# Editing a nanobody against a Lactococcus Spx protein

The target was an Spx/MgsR family RNA polymerase-binding regulatory protein from *Lactococcus lactis*. Its binding site combined helices bearing hydrophobic and acidic side chains with neighboring loops that offered backbone hydrogen bonds.

Target sequence: MIKLYVYGSTATSRKARNWLIDHKITFKEKNVTASQLSREDFNHILSLTEAGIDDIISKRTLIYKELSPIWDELTLNEIFEYIIENPVLLKKPLIFDETKLQIGFNSDDIRMFLPKEFRIAEKNSFSDSDIY

Starting nanobody: QVQLVESGGGLVQPGGSLRLSCAASGIILNTLYRGWYRQAPGKQRELVARSIARGRSEYADSVKGRFTISRDNDKSTVYLQMNSLKPEDTAVYYCNIARADYDGTTAYDSWGQGTQVTVSS

Predicted complex (target, then binder):
């Protein structure tokens, strides 16, 4: 099941939502608040990152700037607690399923969530062997 | 908006103890508890104690070993336990938070009204 995590309504979150709807992709949208981000989802998202927690932290926020002197000393559990109290710390949107994660919105990268049957039909239309 | 209510101040003799409370009400998202500050007459407001994370706190040198900051389980209330009070601890004590707006680009200091602590013989 594809999940779309948002906090409020940002331009990138609306683009991601509209792209999924326009491509008829089934997804569950969750507005991130302290009560909605589960520890299970947090740990799963982390397992999908390339560089760990810093991939999903918005370092431009004033809350992050306040925390930055101690950031490298915080455990992942402590960071999770700060995220629950301060959802602005998360990069938005977060789009993920069991194996794939997109941070923010990129119109090329989000194609990783297209159903297999769509990718199979697209491949049949553009066979690489026909090019050579 | 977040409203902060400090309580627990009062008059106490040297060597005595007080427990201050800071309760937050209203919308509490994107709020970072900075902790307890104090201001004596004619002096600048100074940090007293800050809760950083589970079991980790910062203290002004003048209060280390005497003051302890803590939070309750639901994290809605922050406490300052003050032991072995001295006349130089006399001040108005404030709870402070940093708040960010929805998108995190604007921040505000939010202060309570303060609670007076007076240590005199």
């Amino acid at each position: 099941m594809i999940k779309l995590y948002v906090y409020g309504s940002t331009a990138t979150s609306r683009k991601a939502r509209n792209w999924l709807i326009d491509h008829k992709i089934t997804f569950k949208e969750k507005n991130v608040t302290a009560s909605q981000l589960s520890r299970e989802d947090f740990n799963h998202i982390l397992s999908l990152t390339e560089a760990g927690i810093d991939d999903i932290i918005s370092k431009r926020t004033l809350i992050y700037k306040e925390l930055s002197p101690i950031w490298d000393e915080l455990t992942l559990n402590e960071i999770f607690e700060y995220i629950i109290e301060n959802p602005v710390l998360l990069k938005k949107p977060l789009i993920f399923d069991e194996t794939k994660l997109q941070i923010g919105f990129n119109s090329d990268d989000i194609r990783m969530f297209l159903p297999k049957e769509f990718r199979i039909a697209e491949k049949n239309s553009f066979s690489d062997s026909d090019i050579y | 908006q977040v409203q902060l209510v400090e309580s627990g101040g009062g008059l106490v003799q040297p060597g005595g103890s007080l427990r201050l409370s800071c309760a937050a009400s209203g919308i509490i998202l994107n709020t970072l508890y900075r902790g307890w500050y104090r201001q004596a007459p004619g002096k600048q407001r100074e940090l007293v104690a800050r809760s950083i994370a589970r079991g980790r706190s910062e203290y002004a040198d003048s209060v280390k070993g005497r003051f302890t900051i803590s939070r309750d389980n639901d994290k809605s209330t922050v406490y300052l336990q003050m032991n072995s009070l001295k006349p130089e601890d006399t001040a108005v004590y404030y709870c402070n938070i940093a708040r960010a707006d929805y998108d995190g680009t604007t921040a505000y200091d939010s202060w309570g009204q303060g609670t007076q602590v007076t240590v005199s013989s």

All structures and binding effects described here were computed, not observed. Numbering is sequential along each chain and follows no antibody scheme. Every edit was to the nanobody, and each mutant was compared with the parent, the best design so far.

## The CDR loops and the target's backbone

The first mutant had tyrosine in place of Arg34, valine in place of Tyr102 and methionine in place of Gly104. Predicted affinity fell sharply. In CDR1, Arg34 had formed a salt bridge with target Glu66, while in CDR3, Tyr102 and Gly104 had hydrogen-bonded to the target's backbone. The mutant could not be placed reliably, leaving its contacts unknown.

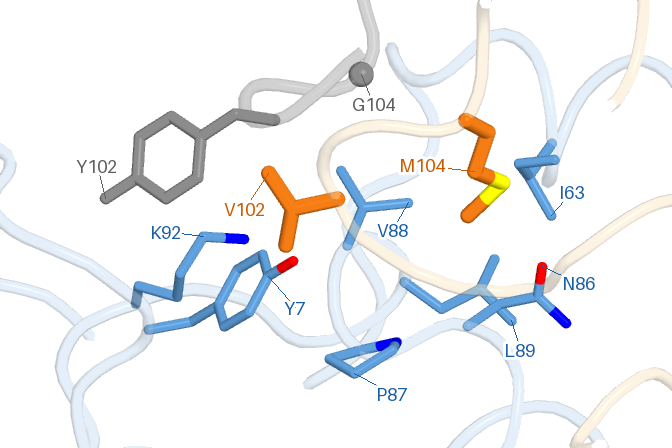
Valine 102 and methionine 104 overlaid on the parent's pose (old side chains gray, new orange), with target Tyr7, Ile63 and Val88 in blue. These views use one predicted model apiece and draw its polar contacts as dashes; a bond that most other predictions lack is treated as absent in the text.

Phenylalanine in place of Leu32, valine in place of Arg56 and serine in place of Gly104 weakened the modelled interaction. Leu32 had rested against target Glu66, Leu67 and Tyr82, and Arg56 in CDR2 had paired with target Glu78. Valine cannot form that salt bridge, though the new geometry was uncertain.

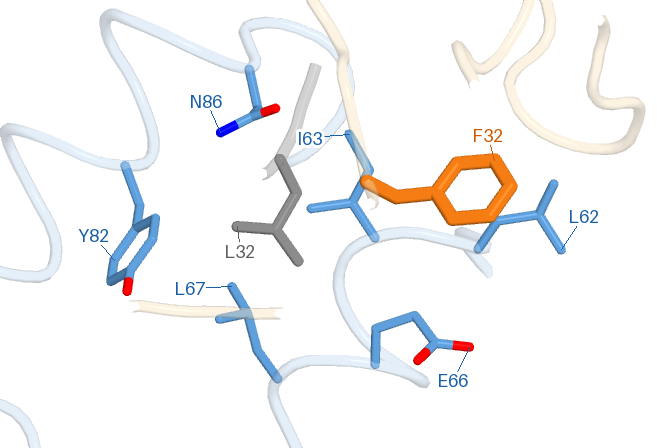
Phenylalanine in place of Leu32, with target Glu66, Leu67 and Tyr82.

Threonine in place of Leu32, asparagine in place of Arg56 and serine in place of Tyr102 were strongly disfavored by the calculation. No dependable pose emerged. The smaller polar side chains may have sacrificed packing, including that of Tyr102 against target Tyr7 and Gly8.

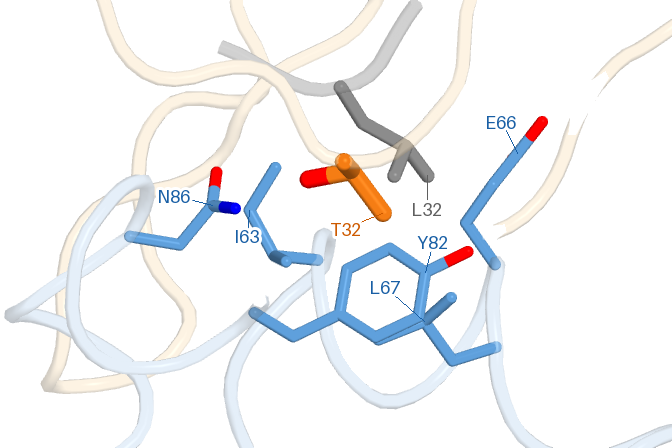
Threonine 32 overlaid on the parent's pose, with target Leu67 and Tyr82.

With tryptophan in place of Asn30, glutamine in place of Arg54 and tyrosine in place of Thr106, predicted affinity fell. Arg54 and Thr106 had only grazed the target, whereas Asn30 had hydrogen-bonded to target Tyr7, Glu85 and Val88. A bulky indole plausibly disrupted that network, but the pose was unresolved.

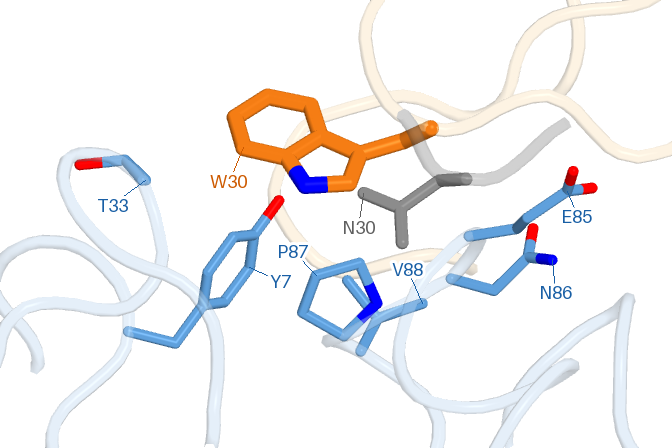
Tryptophan in place of Asn30, with target Tyr7, Glu85 and Val88.

## Around target Leu62 and Ile70

Methionine in place of Leu32, lysine in place of Arg56 and isoleucine in place of Thr105 were predicted to boost binding greatly, and this mutant became the parent. Met32 lay against target Leu62 and Ile63, Ile105 against target Arg60, and Arg54 now reached target Ile70 and Tyr82. Lys56 had no stable partner, and Arg34 lost its salt bridge. Nonpolar packing may have outweighed the lost charge pairs, although no single edit could be credited.

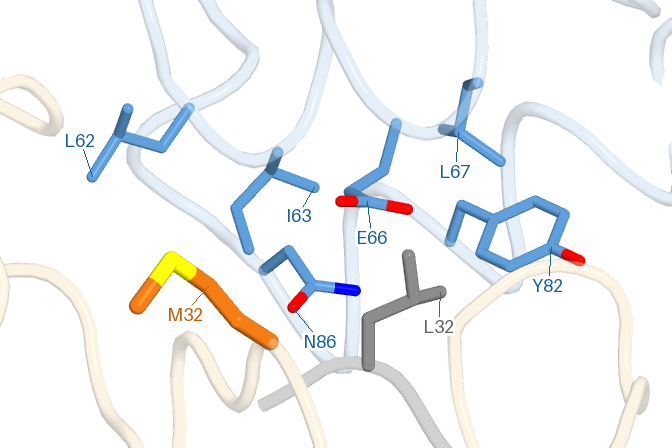
Methionine in place of Leu32, with target Leu62, Ile63 and Glu66.

Isoleucine in place of Arg54, leucine in place of Tyr102 and threonine in place of Gly104 made the modelled interaction much weaker. The nanobody shifted, and Ile54 still met target Ile70 but lost the backbone bond to target Tyr82. Leu102 left target Tyr7 and took over Gly104's bond to target Leu62, suggesting a rearranged CDR3.

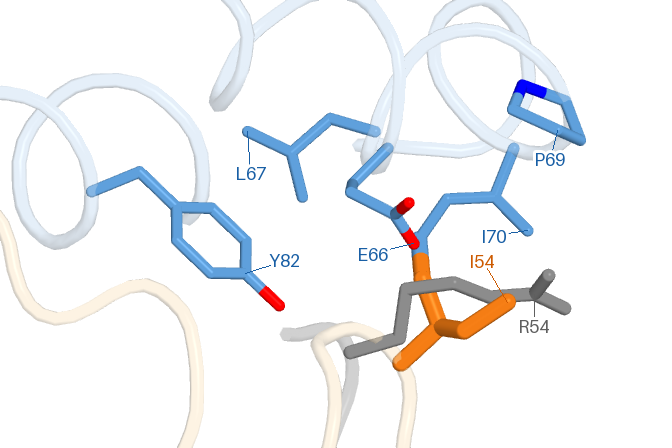
Isoleucine in place of Arg54, with target Ile70 and Tyr82.

Next came arginine in place of Asp101, glutamine in place of Gly104 and valine in place of Ile105. Predicted affinity fell steeply, with no trustworthy pose. Glycine permits backbone angles that strain other residues, and the bond from Gly104 to target Leu62 may have depended on this.

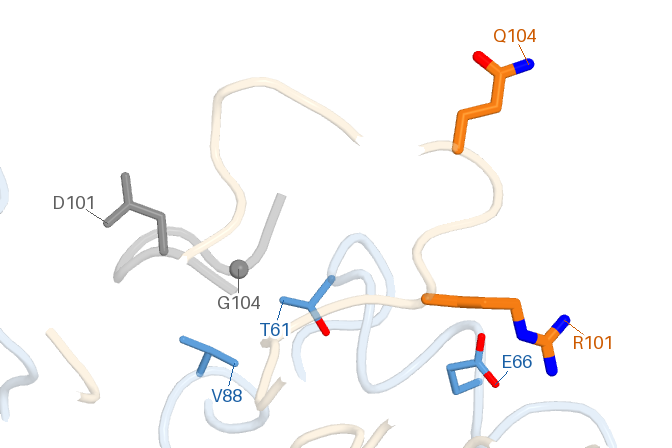
Arginine 101 and glutamine 104 overlaid on the parent's pose, with target Thr61, Glu66 and Val88.

Leucine in place of Gly55, with glutamate in place of both Tyr102 and Thr106, was predicted to be deleterious. Leu55 gained packing against target Glu66, Leu67 and Ile70, but Arg54 traded its contacts for a salt bridge to target Glu85. Glu102 left target Tyr7 for target Thr61, Leu62 and Val88. The new contacts apparently did not repay the losses.

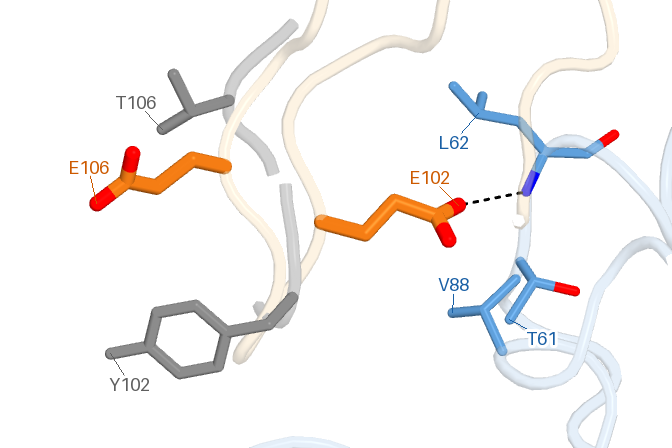
Glutamates 102 and 106 with target Thr61, Leu62 and Val88, the parent overlaid on the mutant's pose.

Arginine in place of Thr31, tyrosine in place of Arg54 and lysine in place of Tyr102 were predicted to diminish binding greatly. The old residues had engaged target Asn86, Ile70, Tyr82 and Tyr7, so all three loops were altered at contact points. The model was too uncertain to show which mattered.

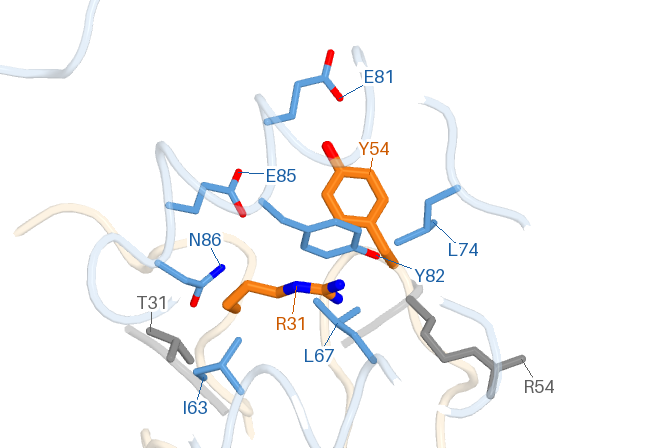
Tyrosine 54 and arginine 31 overlaid on the parent's pose, with target Tyr82 and Asn86.

Phenylalanine in place of Tyr102, glycine in place of Asp103 and leucine in place of Ile105 lowered predicted affinity sharply. Whether packing against target Tyr7 and Arg60 survived was unclear without a credible pose. Two edits were conservative, but an added glycine can loosen a loop.

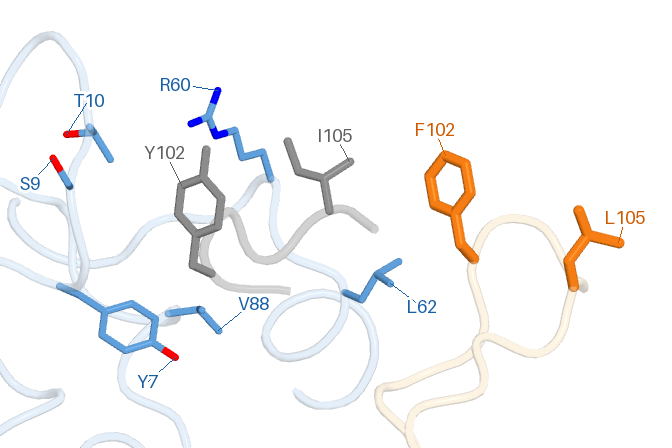
Phenylalanine 102 and leucine 105 overlaid on the parent's pose, with target Tyr7 and Arg60.

## The target's Asn86 loop and adjoining helices

Glutamine in place of Asn30, phenylalanine in place of Ile52 and arginine in place of Gly55 were heavily disfavored by the calculation. Ile52 and Gly55 had made little contact. Glutamine's extra carbon might have misaligned Asn30's hydrogen bonds, or the larger CDR2 residues might have crowded the site; no reliable structure distinguished these possibilities.

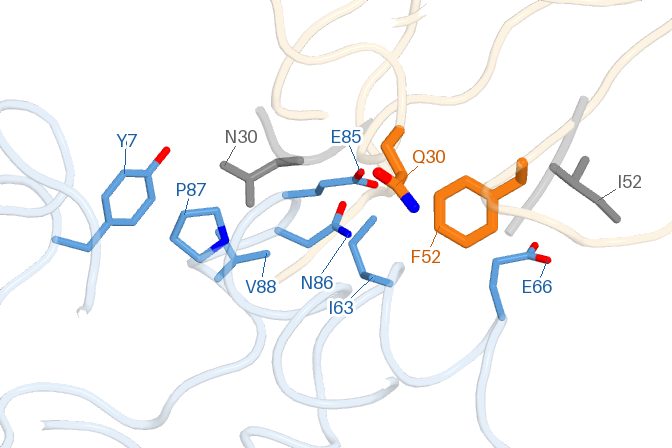
Glutamine 30 and phenylalanine 52 overlaid on the parent's pose, with target Tyr7, Glu66 and Val88.

With valine in place of Thr31, alanine in place of Arg54 and valine in place of Ala100, predicted affinity rose, and all three were carried forward. Val31 kept the backbone bond to target Asn86, and Ala54 still met target Ile70. Unlike the parent's alanine, Val100 packed against target Leu62 and Ile63, plausibly covering more hydrophobic surface. Framework Arg71 also regained a salt bridge to target Glu85.

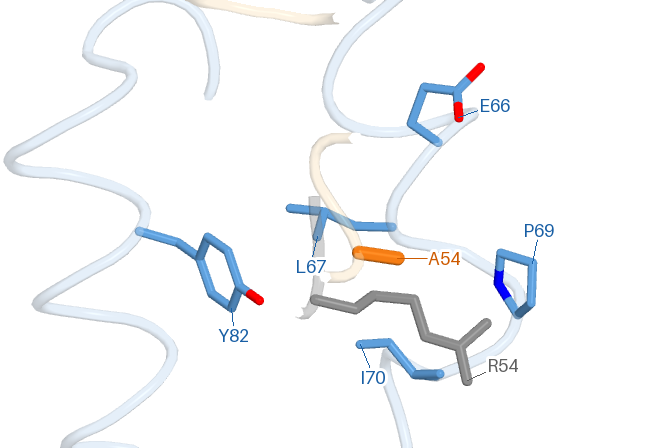
Alanine in place of Arg54, with target Leu67, Ile70 and Tyr82.

Phenylalanine in place of Leu29, serine in place of Ala53 and leucine in place of Asp103 weakened the modelled interaction. The first two positions kept their contacts. Possible causes were the lost backbone bonds from positions 103 and 102 to target Arg60 and Lys92, and Ala54's separation from target Ile70.

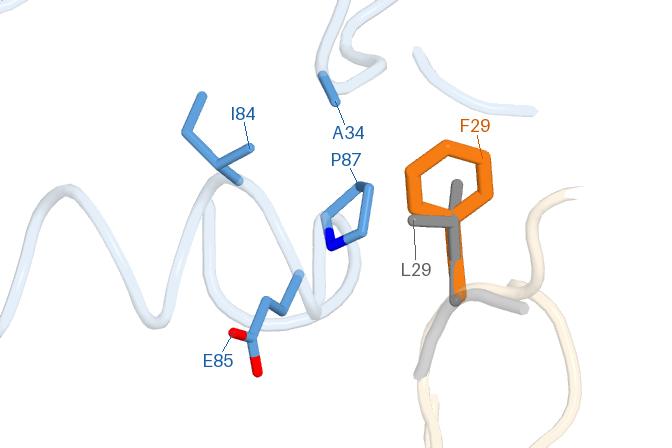
Phenylalanine in place of Leu29, with target Glu85 and Pro87.

Leucine in place of Asn30, isoleucine in place of Tyr33 and threonine in place of Val100 were predicted to be highly deleterious. The pose was doubtful, but the edits removed side chains that had hydrogen-bonded to target Tyr7 and Glu66, and put a hydroxyl where valine had met hydrophobic residues.

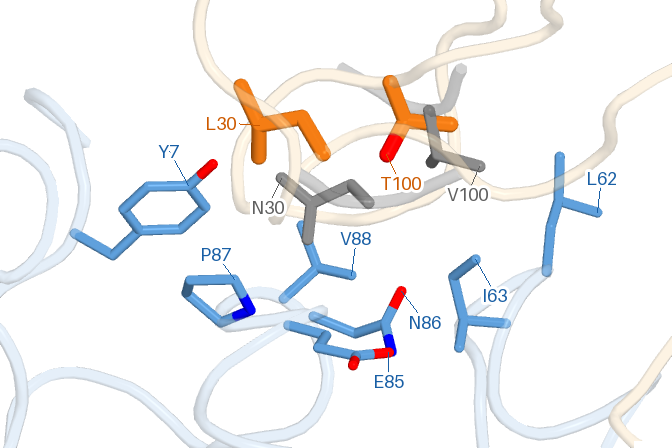
Leucine 30 and threonine 100 overlaid on the parent's pose, with target Tyr7, Leu62 and Ile63.

Leucine in place of Asn30 recurred, now with phenylalanine in place of Met32 and leucine in place of Ile52. Predicted affinity fell far below the parent's. Phe32 preserved methionine's packing, but Leu30 merely leaned on target Tyr7, without any of asparagine's hydrogen bonds. Leu29 and Tyr33 also lost contacts, suggesting that Asn30 had helped seat CDR1.

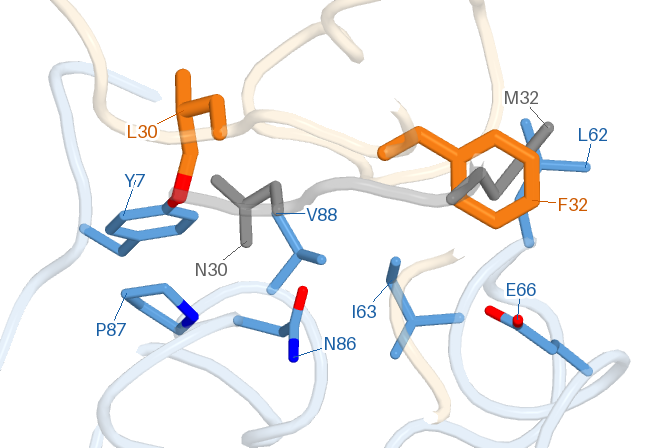
Leucine 30 and phenylalanine 32, with target Tyr7, Leu62 and Ile63.

## Around target Glu66

Glutamate in place of Met32, leucine in place of Ala53 and threonine in place of Tyr102 were predicted to be roughly neutral, so the parent stayed. Glu32 sat near the like-charged target Glu66, a cost perhaps offset by Leu53 packing against target Ile63, Glu66, Leu67 and Tyr82. Thr102 still touched target Tyr7.

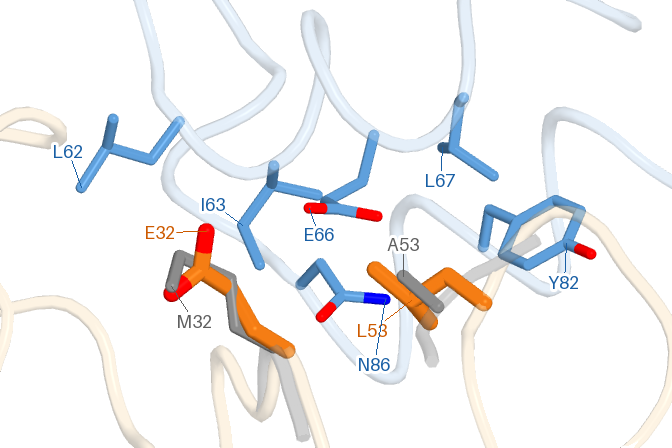
Leucine 53 and glutamate 32, with target Glu66, Leu67 and Tyr82.

Leucine in place of Met32, histidine in place of Ile52 and asparagine in place of Gly55 strengthened the modelled interaction, giving a new parent. Leu32 contacted target Glu66 as well as Leu62 and Ile63, while Asn55 only brushed target Tyr82. His52 hydrogen-bonded to target Glu66, which isoleucine had scarcely reached. Giving this carboxylate a polar partner may have outweighed the backbone bonds lost by Ala53 and Tyr102.

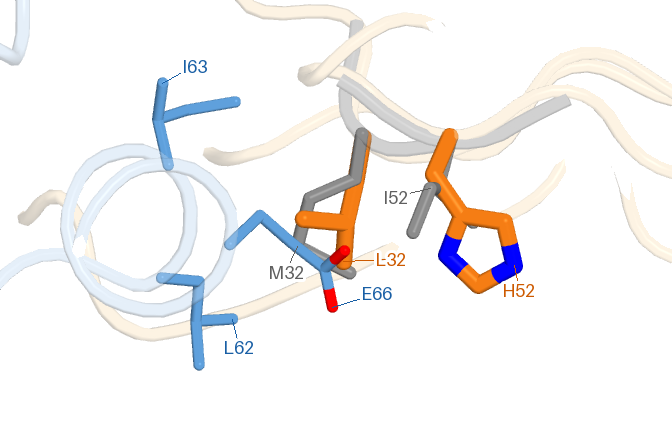
Leucine 32 and histidine 52, with target Leu62, Ile63 and Glu66.

Alanine in place of Val31, threonine in place of Leu32 and serine in place of Ala53 were strongly disfavored by the calculation. The binding geometry was unclear, but short, polar threonine probably covered target Leu62 and Ile63 less well than leucine had.

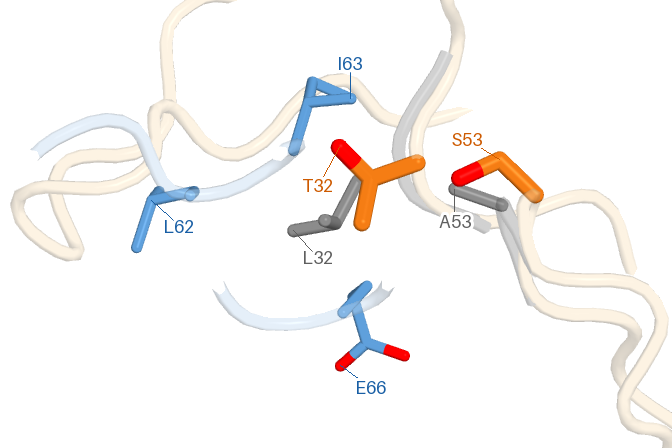
Threonine 32 and serine 53 overlaid on the parent's pose, with target Leu62, Ile63 and Glu66.

## The whole interface

The best design differed from the start by Val31, His52, Ala54, Asn55, Lys56, Val100 and Ile105, and its predicted affinity was far higher.

Final nanobody: QVQLVESGGGLVQPGGSLRLSCAASGIILNVLYRGWYRQAPGKQRELVARSHAANKSEYADSVKGRFTISRDNDKSTVYLQMNSLKPEDTAVYYCNIARVDYDGITAYDSWGQGTQVTVSS

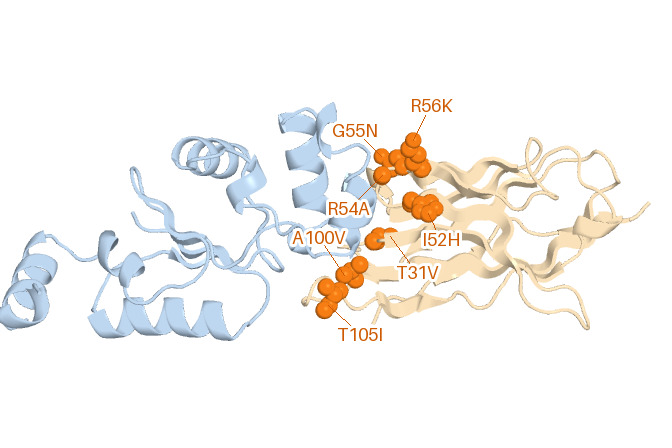
The final complex, with the target pale blue, the nanobody pale orange and side chains changed from the start as orange spheres.

Because edits always came in threes, preferences at single positions remained inferences. The predictions favored aliphatic side chains on hydrophobic surfaces: Leu32 and Val100 over target Leu62 and Ile63, Ala54 against target Leu67 and Ile70, and Leu29 on target Pro87. Around these they favored matched polar partners, with Asn30 bonding to target Tyr7, Glu85 and Val88, His52 to target Glu66, and Arg71 to target Glu85. In CDR3, they favored Tyr102 against target Tyr7, plus backbone bonds from Asp103 and Gly104 to target Arg60 and Leu62.

The calculation disfavored every mutant that replaced Asn30 or Gly104, or put threonine or phenylalanine at position 32. It also disfavored those replacing Tyr102, except for one in which threonine kept the contact with target Tyr7.